Client: A phenylalanine near the start of my target has a cluster of binder side chains around it. The target is a DUF4296 domain-containing protein from Phycisphaerae bacterium SM23_33: MRTITSIFAVLGLLALPGCRGKTTSISNSDYLLGLLGEAWNNARESLQSDQPNLDLLRSVHVLLTQRAPSRLPKDYQGSNKQQVLDKLKALGDAYTAEVASKMDFLSQRVRLKEGVKLEHVRAAFMKLDKDYRELEAMTR

My starting design is a 75-residue minibinder: SREEARREFEEFLEELKRRYGVDLKADDLSEDNFDRISARAIEALRELRRRGIMTKEEYYNLFAMAHYFWPALFA

Folding the sequences together gives this model.
Amino acid sequence: MRTITSIFAVLGLLALPGCRGKTTSISNSDYLLGLLGEAWNNARESLQSDQPNLDLLRSVHVLLTQRAPSRLPKDYQGSNKQQVLDKLKALGDAYTAEVASKMDFLSQRVRLKEGVKLEHVRAAFMKLDKDYRELEAMTR
Amino acid sequence: SREEARREFEEFLEELKRRYGVDLKADDLSEDNFDRISARAIEALRELRRRGIMTKEEYYNLFAMAHYFWPALFA
């Protein structure tokens, strides 16, 4: 049985008109940095709840360590590019060491590793919030 | 595997079309095309949430699905 179907089974939504609007700039660094910010803020908000959506932690990790690093070296046009790339690398490494290390990201639904308490993940994530905000400020 | 991830992603897009009328294409699954498709999907999901049709938890689940697929497709 496909786990993707179970995610959609909880949605009882009406059909929407097709999305055939103008093509967005997918390689645009502003898009990826904005998506990282949304992922960060969604993860932070979710972690404050009693039943957080842990899948959002993988979204942050993939954006920090794979998607943004694969595109920003080519696509980022700011004069501070090297400082942005250095900060992104440092934040990605810190996130891997502090947050991802506590998680099982391999299954479709993200889980805590054995023996890890949710409060430890919350603390680890919030420890890095200032570093993320510095990156965000550098790219505005 | 990449072929399995591609099939799962295509099924995800078909489910979005079936359930929400979001008509996205996965003709050529490059990083650029994936980013384009996922950006359109995310904008549609934001609209559903803004109208009160989609709950926050539903939005989080669908927002996160892209990053379940991305490593298997491109890493």
């Amino acid at each position: 049985m496909r786990t993707i179907t179970s995610i959609f089974a909880v949605l009882g939504l009406l059909a929407l008109p097709g999305c055939r609007g103008k093509t967005t700039s997918i390689s645009n660094s502003d898009y990826l940095l904005g998506l990282l910010g949304e992922a960060w803020n969604n993860a932070r908000e979710s972690l404050q709840s009693d039943q957080p959506n842990l899948d959002l932690l993988r979204s942050v990790h993939v954006l920090l360590t794979q998607r943004a690093p694969s595109r920003l070296p080519k696509d980022y046009q700011g004069s501070n590019k090297q400082q942005v790339l250095d900060k992104l690398k440092a934040l990605g490494d810190a996130y891997t060491a502090e947050v991802a290390s506590k998680m099982d990201f391999l299954s479709q639904r993200v889980r805590l590793k054995e023996g890890v308490k949710l409060e430890h993940v919350r603390a680890a994530f919030m420890k890095l919030d200032k570093d993320y905000r510095e990156l965000e400020a550098m790219t505005r | 595997s990449r072929e399995e991830a591609r099939r799962e992603f295509e099924e995800f897009l078909e489910e979005l079309k079936r359930r929400y009328g979001v008509d996205l294409k996965a003709d050529d699954l490059s990083e650029d095309n994936f980013d384009r498709i996922s950006a359109r999907a995310i904008e549609a999901l934001r609209e559903l949430r803004r109208r009160g049709i989609m709950t926050k938890e539903e939005y989080y689940n669908l927002f996160a699905m892209a990053h379940y697929f991305w490593p298997a497709l491109f890493a």

Consultant: That is target Phe8, which meets the binder's first and third helices. Every structure and binding outcome here is a computed prediction, not an assay measurement.

Client: Binder Asp23 and Lys25 sit in a loop without steady target contacts, while Asn61 in helix 3 hydrogen-bonds to target Asn53. Does D23N/K25Y/N61D hurt binding?

Consultant: No, predicted binding is essentially unchanged, so the starting design remains the running best. The pose shifts, and the loop positions still engage nothing. Binder Asp61 keeps the hydrogen bond but lies near target Asp55, a like charge.

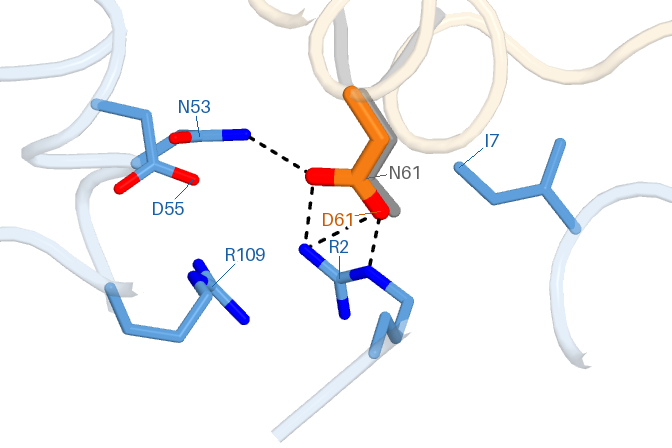
N61D with target Arg2, Ile7, Asn53, Asp55 and Arg109; close-ups show old side chains gray, new ones orange and target residues blue. Throughout, dashed lines are the polar contacts of just the one model drawn; a bond that most other predictions lack is treated as absent in the text.

Client: Binder Lys56 in helix 3 forms a salt bridge with target Glu45. Does K56G make this a weaker binder?

Consultant: Yes, weaker in the prediction. The bridge disappears, the pose shifts, and binder Arg19 and His67 lose hydrogen bonds to the target's Phe8 backbone and Ser59. The charge pair probably helps position the binder, though glycine may also loosen the helix.

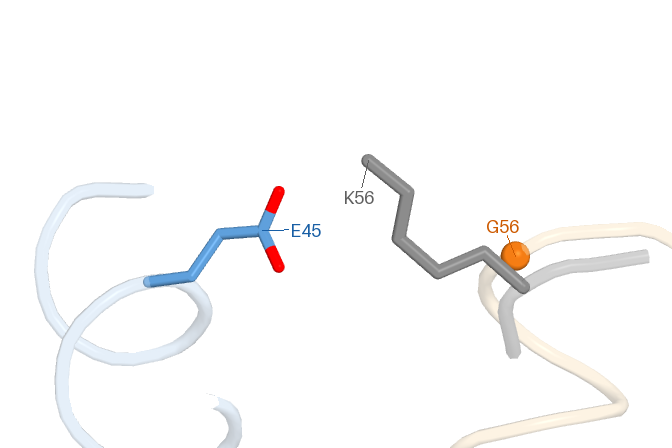
K56G with target Glu45.

Client: Binder Glu15 rests on target Phe8, and Glu58 on target Leu11. Binder Asp35 in helix 2 touches target Ile26 and pairs with its Arg67 and Arg71. What's the verdict on E15S/D35K/E58N?

Consultant: Strongly unfavourable, as computed, with no reliable placement on the target. Putting lysine against arginines is a plausible cause, but the mutations can't be judged separately.

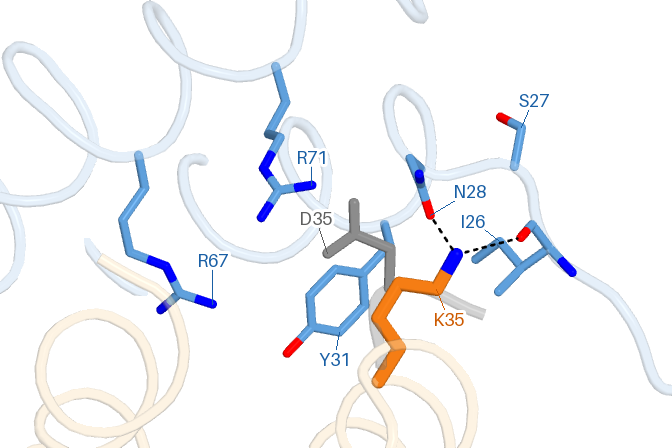
D35K with target Ile26, Ser27, Asn28, Tyr31, Arg67 and Arg71.

Client: Binder Glu15 lies against target Phe8; in helix 2, Arg36 leans on target Ile26 and Ile37 grazes it. Is E15Y/R36Y/I37K a neutral change?

Consultant: No, it's predicted to be detrimental. In the shifted pose, binder Tyr15 and Lys37 find no steady partner, and Tyr36 only brushes target Thr23. Binder Phe12 and Arg19 also come away from target Phe8, so disrupting that cluster may be the cost.

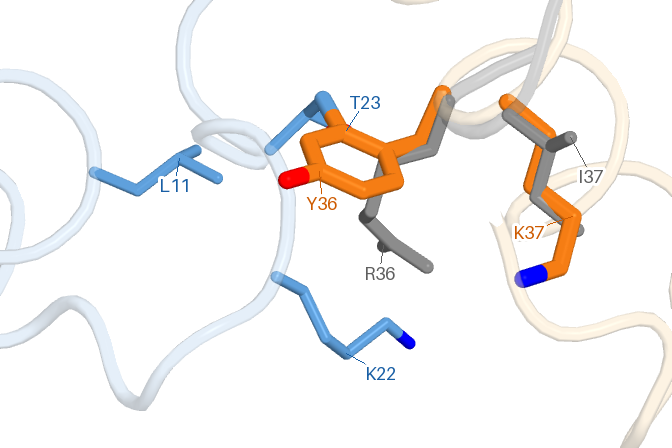
R36Y/I37K with target Leu11, Lys22 and Thr23, the old binder superimposed on the new pose.

Client: Binder Glu31 in helix 2 just reaches target Ser70 and Arg71. Can you tell me whether E31D improves or worsens binding?

Consultant: It worsens modelled binding. Binder Asp31 makes a backbone hydrogen bond with target Arg71, but the pose moves. Binder Phe12 leaves target Phe8, Arg19 loses its bond to that residue's backbone, and Met65 leaves target Ile4. The local gain apparently can't repay those distant losses.

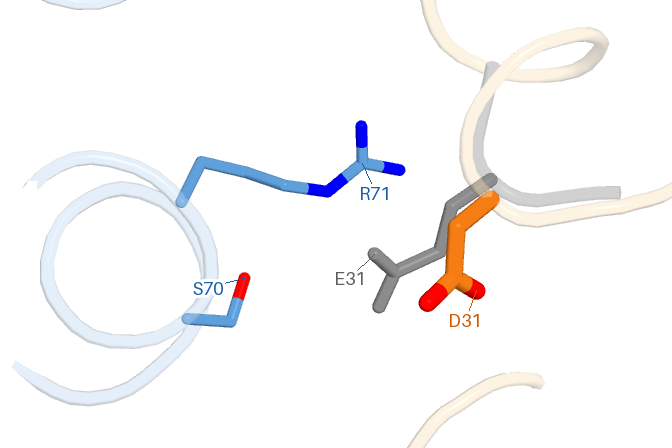
E31D with target Ser70 and Arg71.

Client: Along binder helix 2, Arg36 contacts target Ile26, Ile42 sits against target Leu35, and Ala44 skims target Cys19. How would you describe the impact of R36K/I42E/A44G?

Consultant: Most likely very negative: the prediction finds no dependable pose. Glutamate puts charge against a hydrophobic leucine, and glycine tends to destabilise helices. Either could contribute, but neither is isolated here.

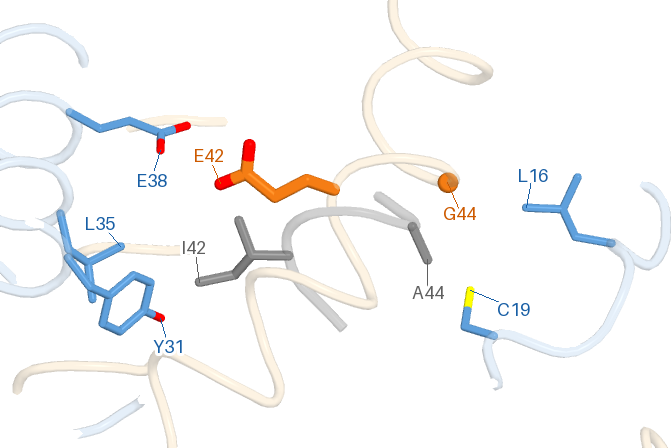
I42E/A44G with target Leu16, Cys19, Tyr31, Leu35 and Glu38, the variant overlaid on the earlier design's pose.

Client: Binder Leu16 in helix 1 packs against target Phe8, Glu31 grazes target Ser70 and Arg71, and Lys56 pairs with target Glu45. Does L16E/E31P/K56M hurt?

Consultant: Yes, it hurts predicted binding badly, and no convincing complex emerges. It brings charge into a hydrophobic cluster, puts proline in a helix and removes a bridging lysine, so there are several possible causes.

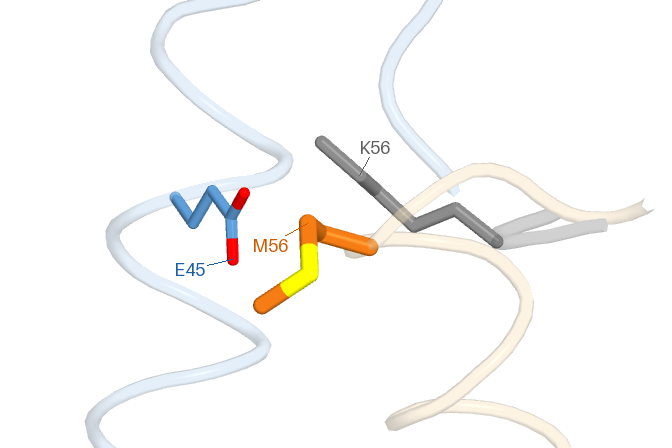
K56M with target Glu45, the variant overlaid on the earlier design's pose.

Client: Binder Asp35 meets target Ile26, Arg67 and Arg71. In helix 3, binder Leu62 contacts target Phe8, and Pro71 target Val62. Does D35N/L62N/P71G weaken binding?

Consultant: No, computed binding is about the same, and the running best stays. Binder Asn35 hydrogen-bonds to target Arg67, Asn62 brushes target Thr3 and Ile7, and Gly71 has no steady contact. The pose shifts, costing contacts from binder Arg19, Met65 and His67, while binder Leu48 gains target Leu13. That gain may compensate, but the contacts don't fully explain the tolerance.

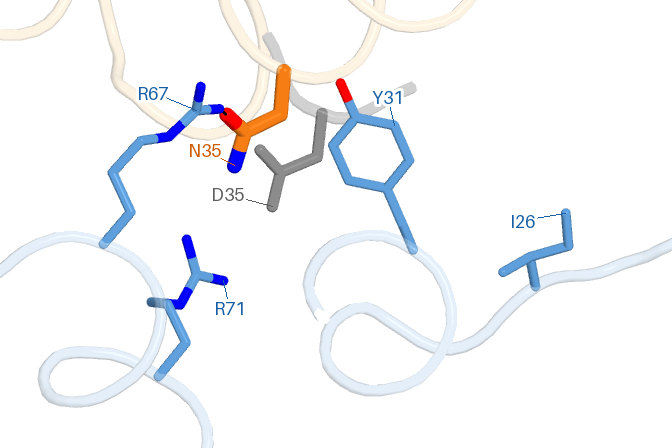
D35N with target Ile26, Tyr31, Arg67 and Arg71.

Client: Binder Tyr68 in helix 3 lies against target Arg58 and Gln108. What's the verdict on Y68F?

Consultant: Unfavourable, with weaker predicted binding. The ring keeps both partners, but neighbouring binder His67 loses its hydrogen bond to target Ser59 and its packing on Val62, leaning on target Arg67 instead. The hydroxyl may suit these polar surroundings and indirectly keep the histidine seated.

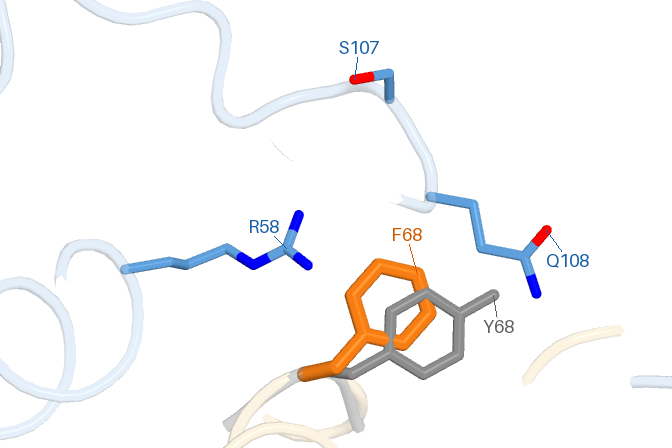
Y68F with target Arg58, Ser107 and Gln108.

Client: Binder Trp70, late in helix 3, covers target Val62, Gln66 and Arg67. Is W70Y neutral for binding?

Consultant: No, it's predicted to be beneficial, and this variant becomes the running best. Tyrosine keeps the same partners, and binder Phe63 gains packing on target Leu56. The smaller ring may let the helix settle more closely while suiting a partly polar patch.

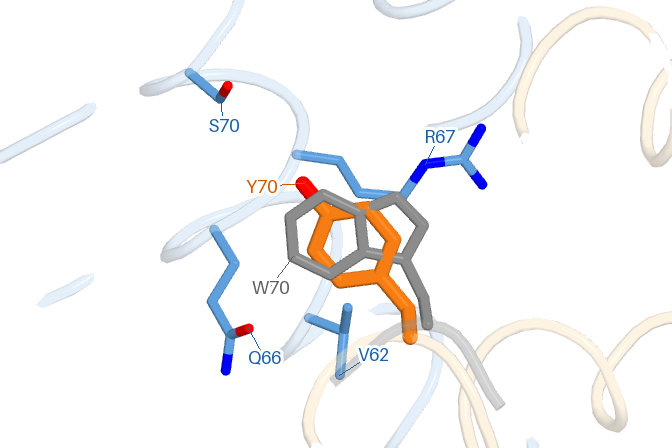
W70Y with target Val62, Gln66, Arg67 and Ser70.

Client: Binder Gly21, in the loop after helix 1, has no steady target contact. Does G21L improve or worsen binding?

Consultant: Neither; it looks neutral in the model and isn't kept. The leucine reaches target Pro17, but contact between loops may be too mobile to add much.

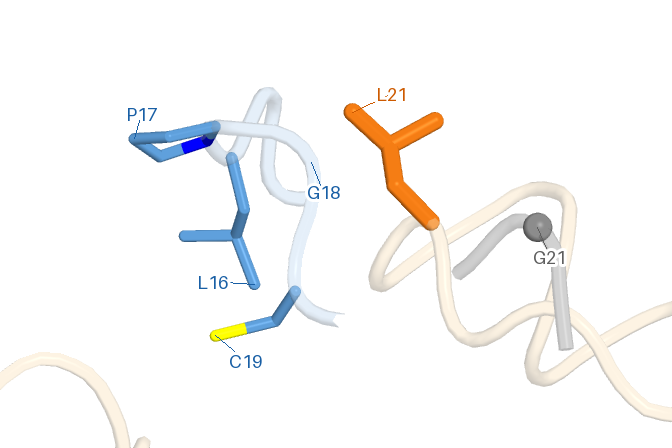
G21L with target Leu16, Pro17, Gly18 and Cys19, the old binder superimposed on the new pose.

Client: Binder Phe63, midway along helix 3, nestles among target Leu35, Glu38, Ala39 and Leu56. How would you describe the impact of F63T?

Consultant: Severely negative, the prediction suggests. Threonine holds none of those contacts, and binder His67 loses target Ser59 and Val62. The ring probably anchors the helix by filling a space that a short, polar side chain cannot.

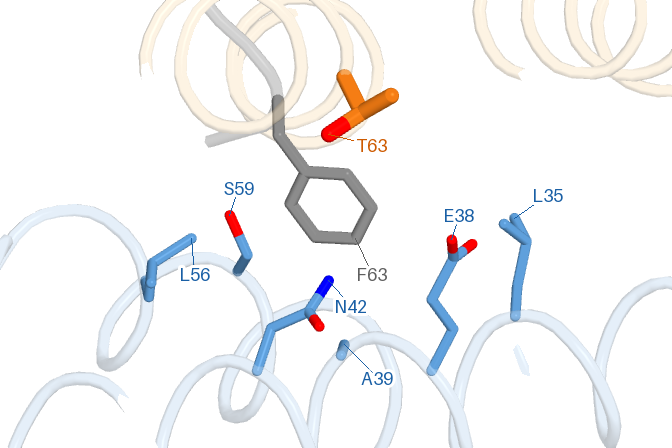
F63T with target Leu35, Glu38, Ala39, Asn42, Leu56 and Ser59.

Client: Binder Leu48 in helix 2 makes only glancing contact with target Leu16. Does L48V hurt binding?

Consultant: Yes, predicted binding falls sharply. Valine makes no steady target contact, though losing so light a touch hardly explains the size of the drop. Leucine favours helices more than valine does, and may also support the binder's own packing.

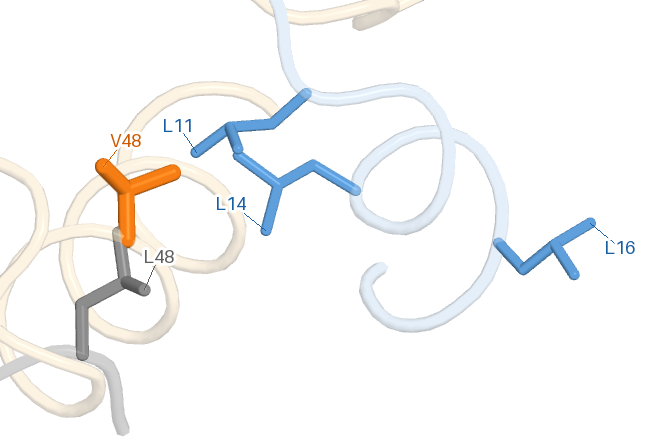
L48V with target Leu11, Leu14 and Leu16.

Client: Binder Tyr60 in helix 3 packs against target Asn42, Ser46, Asn53 and Leu56, and hydrogen-bonds to its Glu45. Does Y60N make a weaker binder?

Consultant: No, a stronger one by prediction, so it joins W70Y in the running best. Asparagine retains only target Leu56, and binder Phe63 loses that same residue, but binder Lys56 gains a hydrogen bond to target Asn42. Perhaps the ring crowded this mostly polar patch, and removing it gives the lysine room.

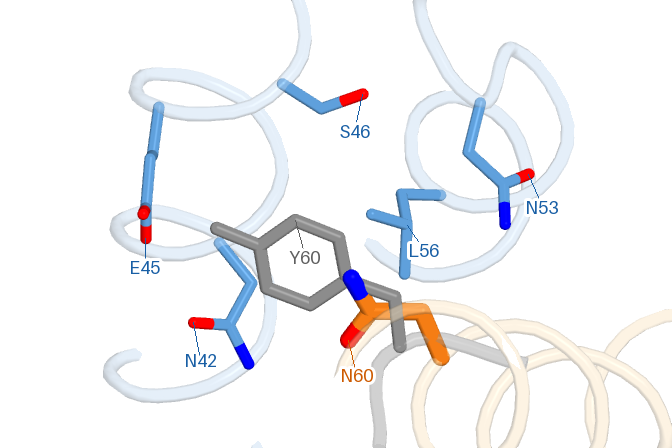
Y60N with target Asn42, Glu45, Ser46, Asn53 and Leu56.

Client: In binder helix 2, Ser38 lightly touches target Tyr31 and Arg67, and Ala41 has no steady partner. Binder Asn61 hydrogen-bonds to target Asn53. What's the verdict on S38D/A41I/N61D?

Consultant: Favourable: predicted binding improves, and all three mutations enter the running best. Binder Asp38 forms a salt bridge with target Arg67, while Ile41 stays out of contact. Binder Asp61 keeps its hydrogen bond and bridges to target Arg109, despite nearby target Asp55. Binder Arg19, Tyr20 and Glu58 also gain contacts with target Gly12, Leu14 and Leu11, respectively. The new charge pairs are a likely reason, but no single mutation earns the credit. N61D appeared earlier in a neutral variant, without that bridge.

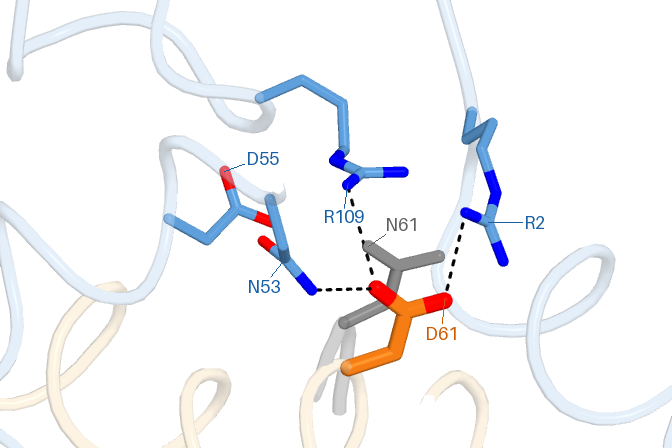
N61D with target Arg2, Asn53, Asp55 and Arg109.

Client: Binder Glu8 in helix 1 now rests on target Ile4. Is E8L a neutral change?

Consultant: No, it's detrimental in the model. Leucine contacts both target Met1 and Ile4, but binder Arg19, Tyr20 and Glu31 lose their respective holds on target Gly12, Leu14 and Ser70. Extra hydrophobic contact at the target's tip may draw the partners out of a better alignment.

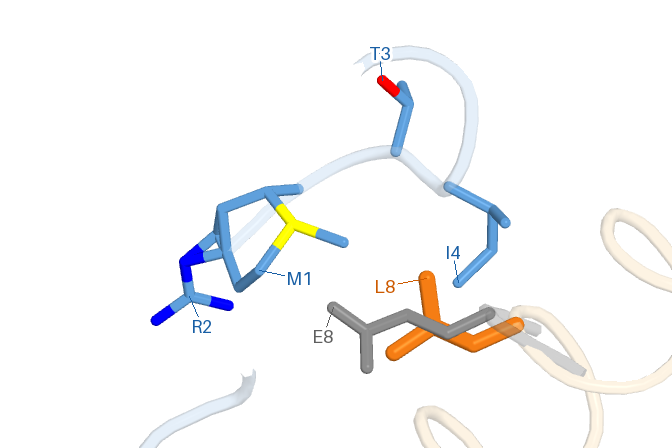
E8L with target Met1, Arg2, Thr3 and Ile4.

Client: Binder Asp32 in helix 2 both packs against target Arg71 and forms a salt bridge with it. Can you tell me whether D32W improves or worsens binding?

Consultant: Neither; predicted binding is about level, and the running best stays. Tryptophan still lies against the arginine, but the bridge goes, as does binder Glu31's hydrogen bond to target Ser70. An aromatic face against a positive charge may make up the difference.

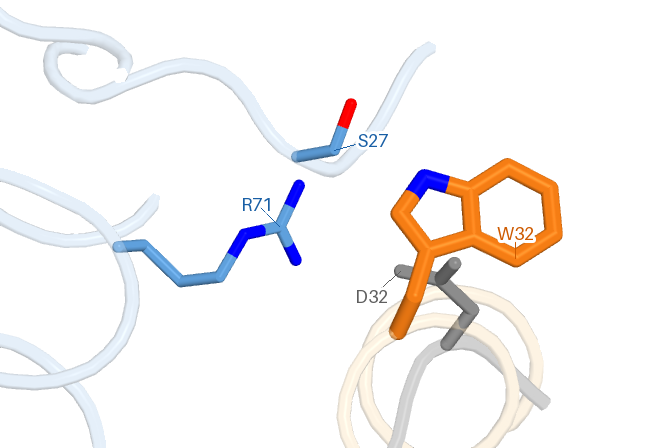
D32W with target Ser27 and Arg71.

Client: Which design comes out best overall?

Consultant: The one carrying S38D/A41I/Y60N/N61D/W70Y, with a confidently modelled interface and far better predicted binding than the start. Its sequence is: SREEARREFEEFLEELKRRYGVDLKADDLSEDNFDRIDARIIEALRELRRRGIMTKEEYNDLFAMAHYFYPALFA

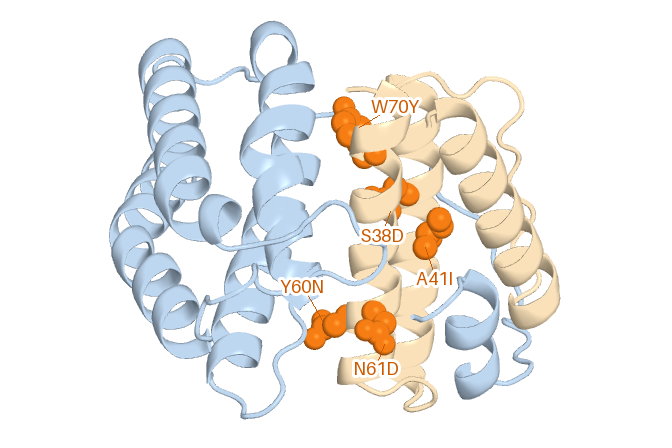
The final complex, with the target pale blue, the binder pale orange and side chains that differ from the start as orange spheres.

Client: What does this target want from a binder?

Consultant: The predictions favour hydrophobic cover for target Ile4, Ile7, Phe8 and Leu11, supplied by binder Phe12, Leu16, Leu62, Met65 and Phe69, with binder Arg19 hydrogen-bonding to the backbone there. They favour leucine at binder position 48, which ends up against target Leu14 and Leu16. In binder helix 3, they prefer a large ring at 63, a smaller polar residue at 60 and tyrosines at 68 and 70, with His67 seated against target Ser59 and Val62.

Around that packing, they favour complementary charges: binder Lys56 facing target Glu45, Arg46 facing target Glu38, and aspartates at binder 35, 38 and 61 facing target Arg67, Arg71 and Arg109. Not every bridge is essential, since variants with Trp32 or Asn35 hold level.

Avoid threonine at binder 63, valine at 48, glycine at 56, phenylalanine at 68, aspartate at 31 and leucine at 8. Charge at binder 16 or 42 and lysine at 35 are also suspect, though they appear only in combinations. Judge each new contact by what happens across the whole interface, because a local gain can come with distant losses and weaker predicted binding.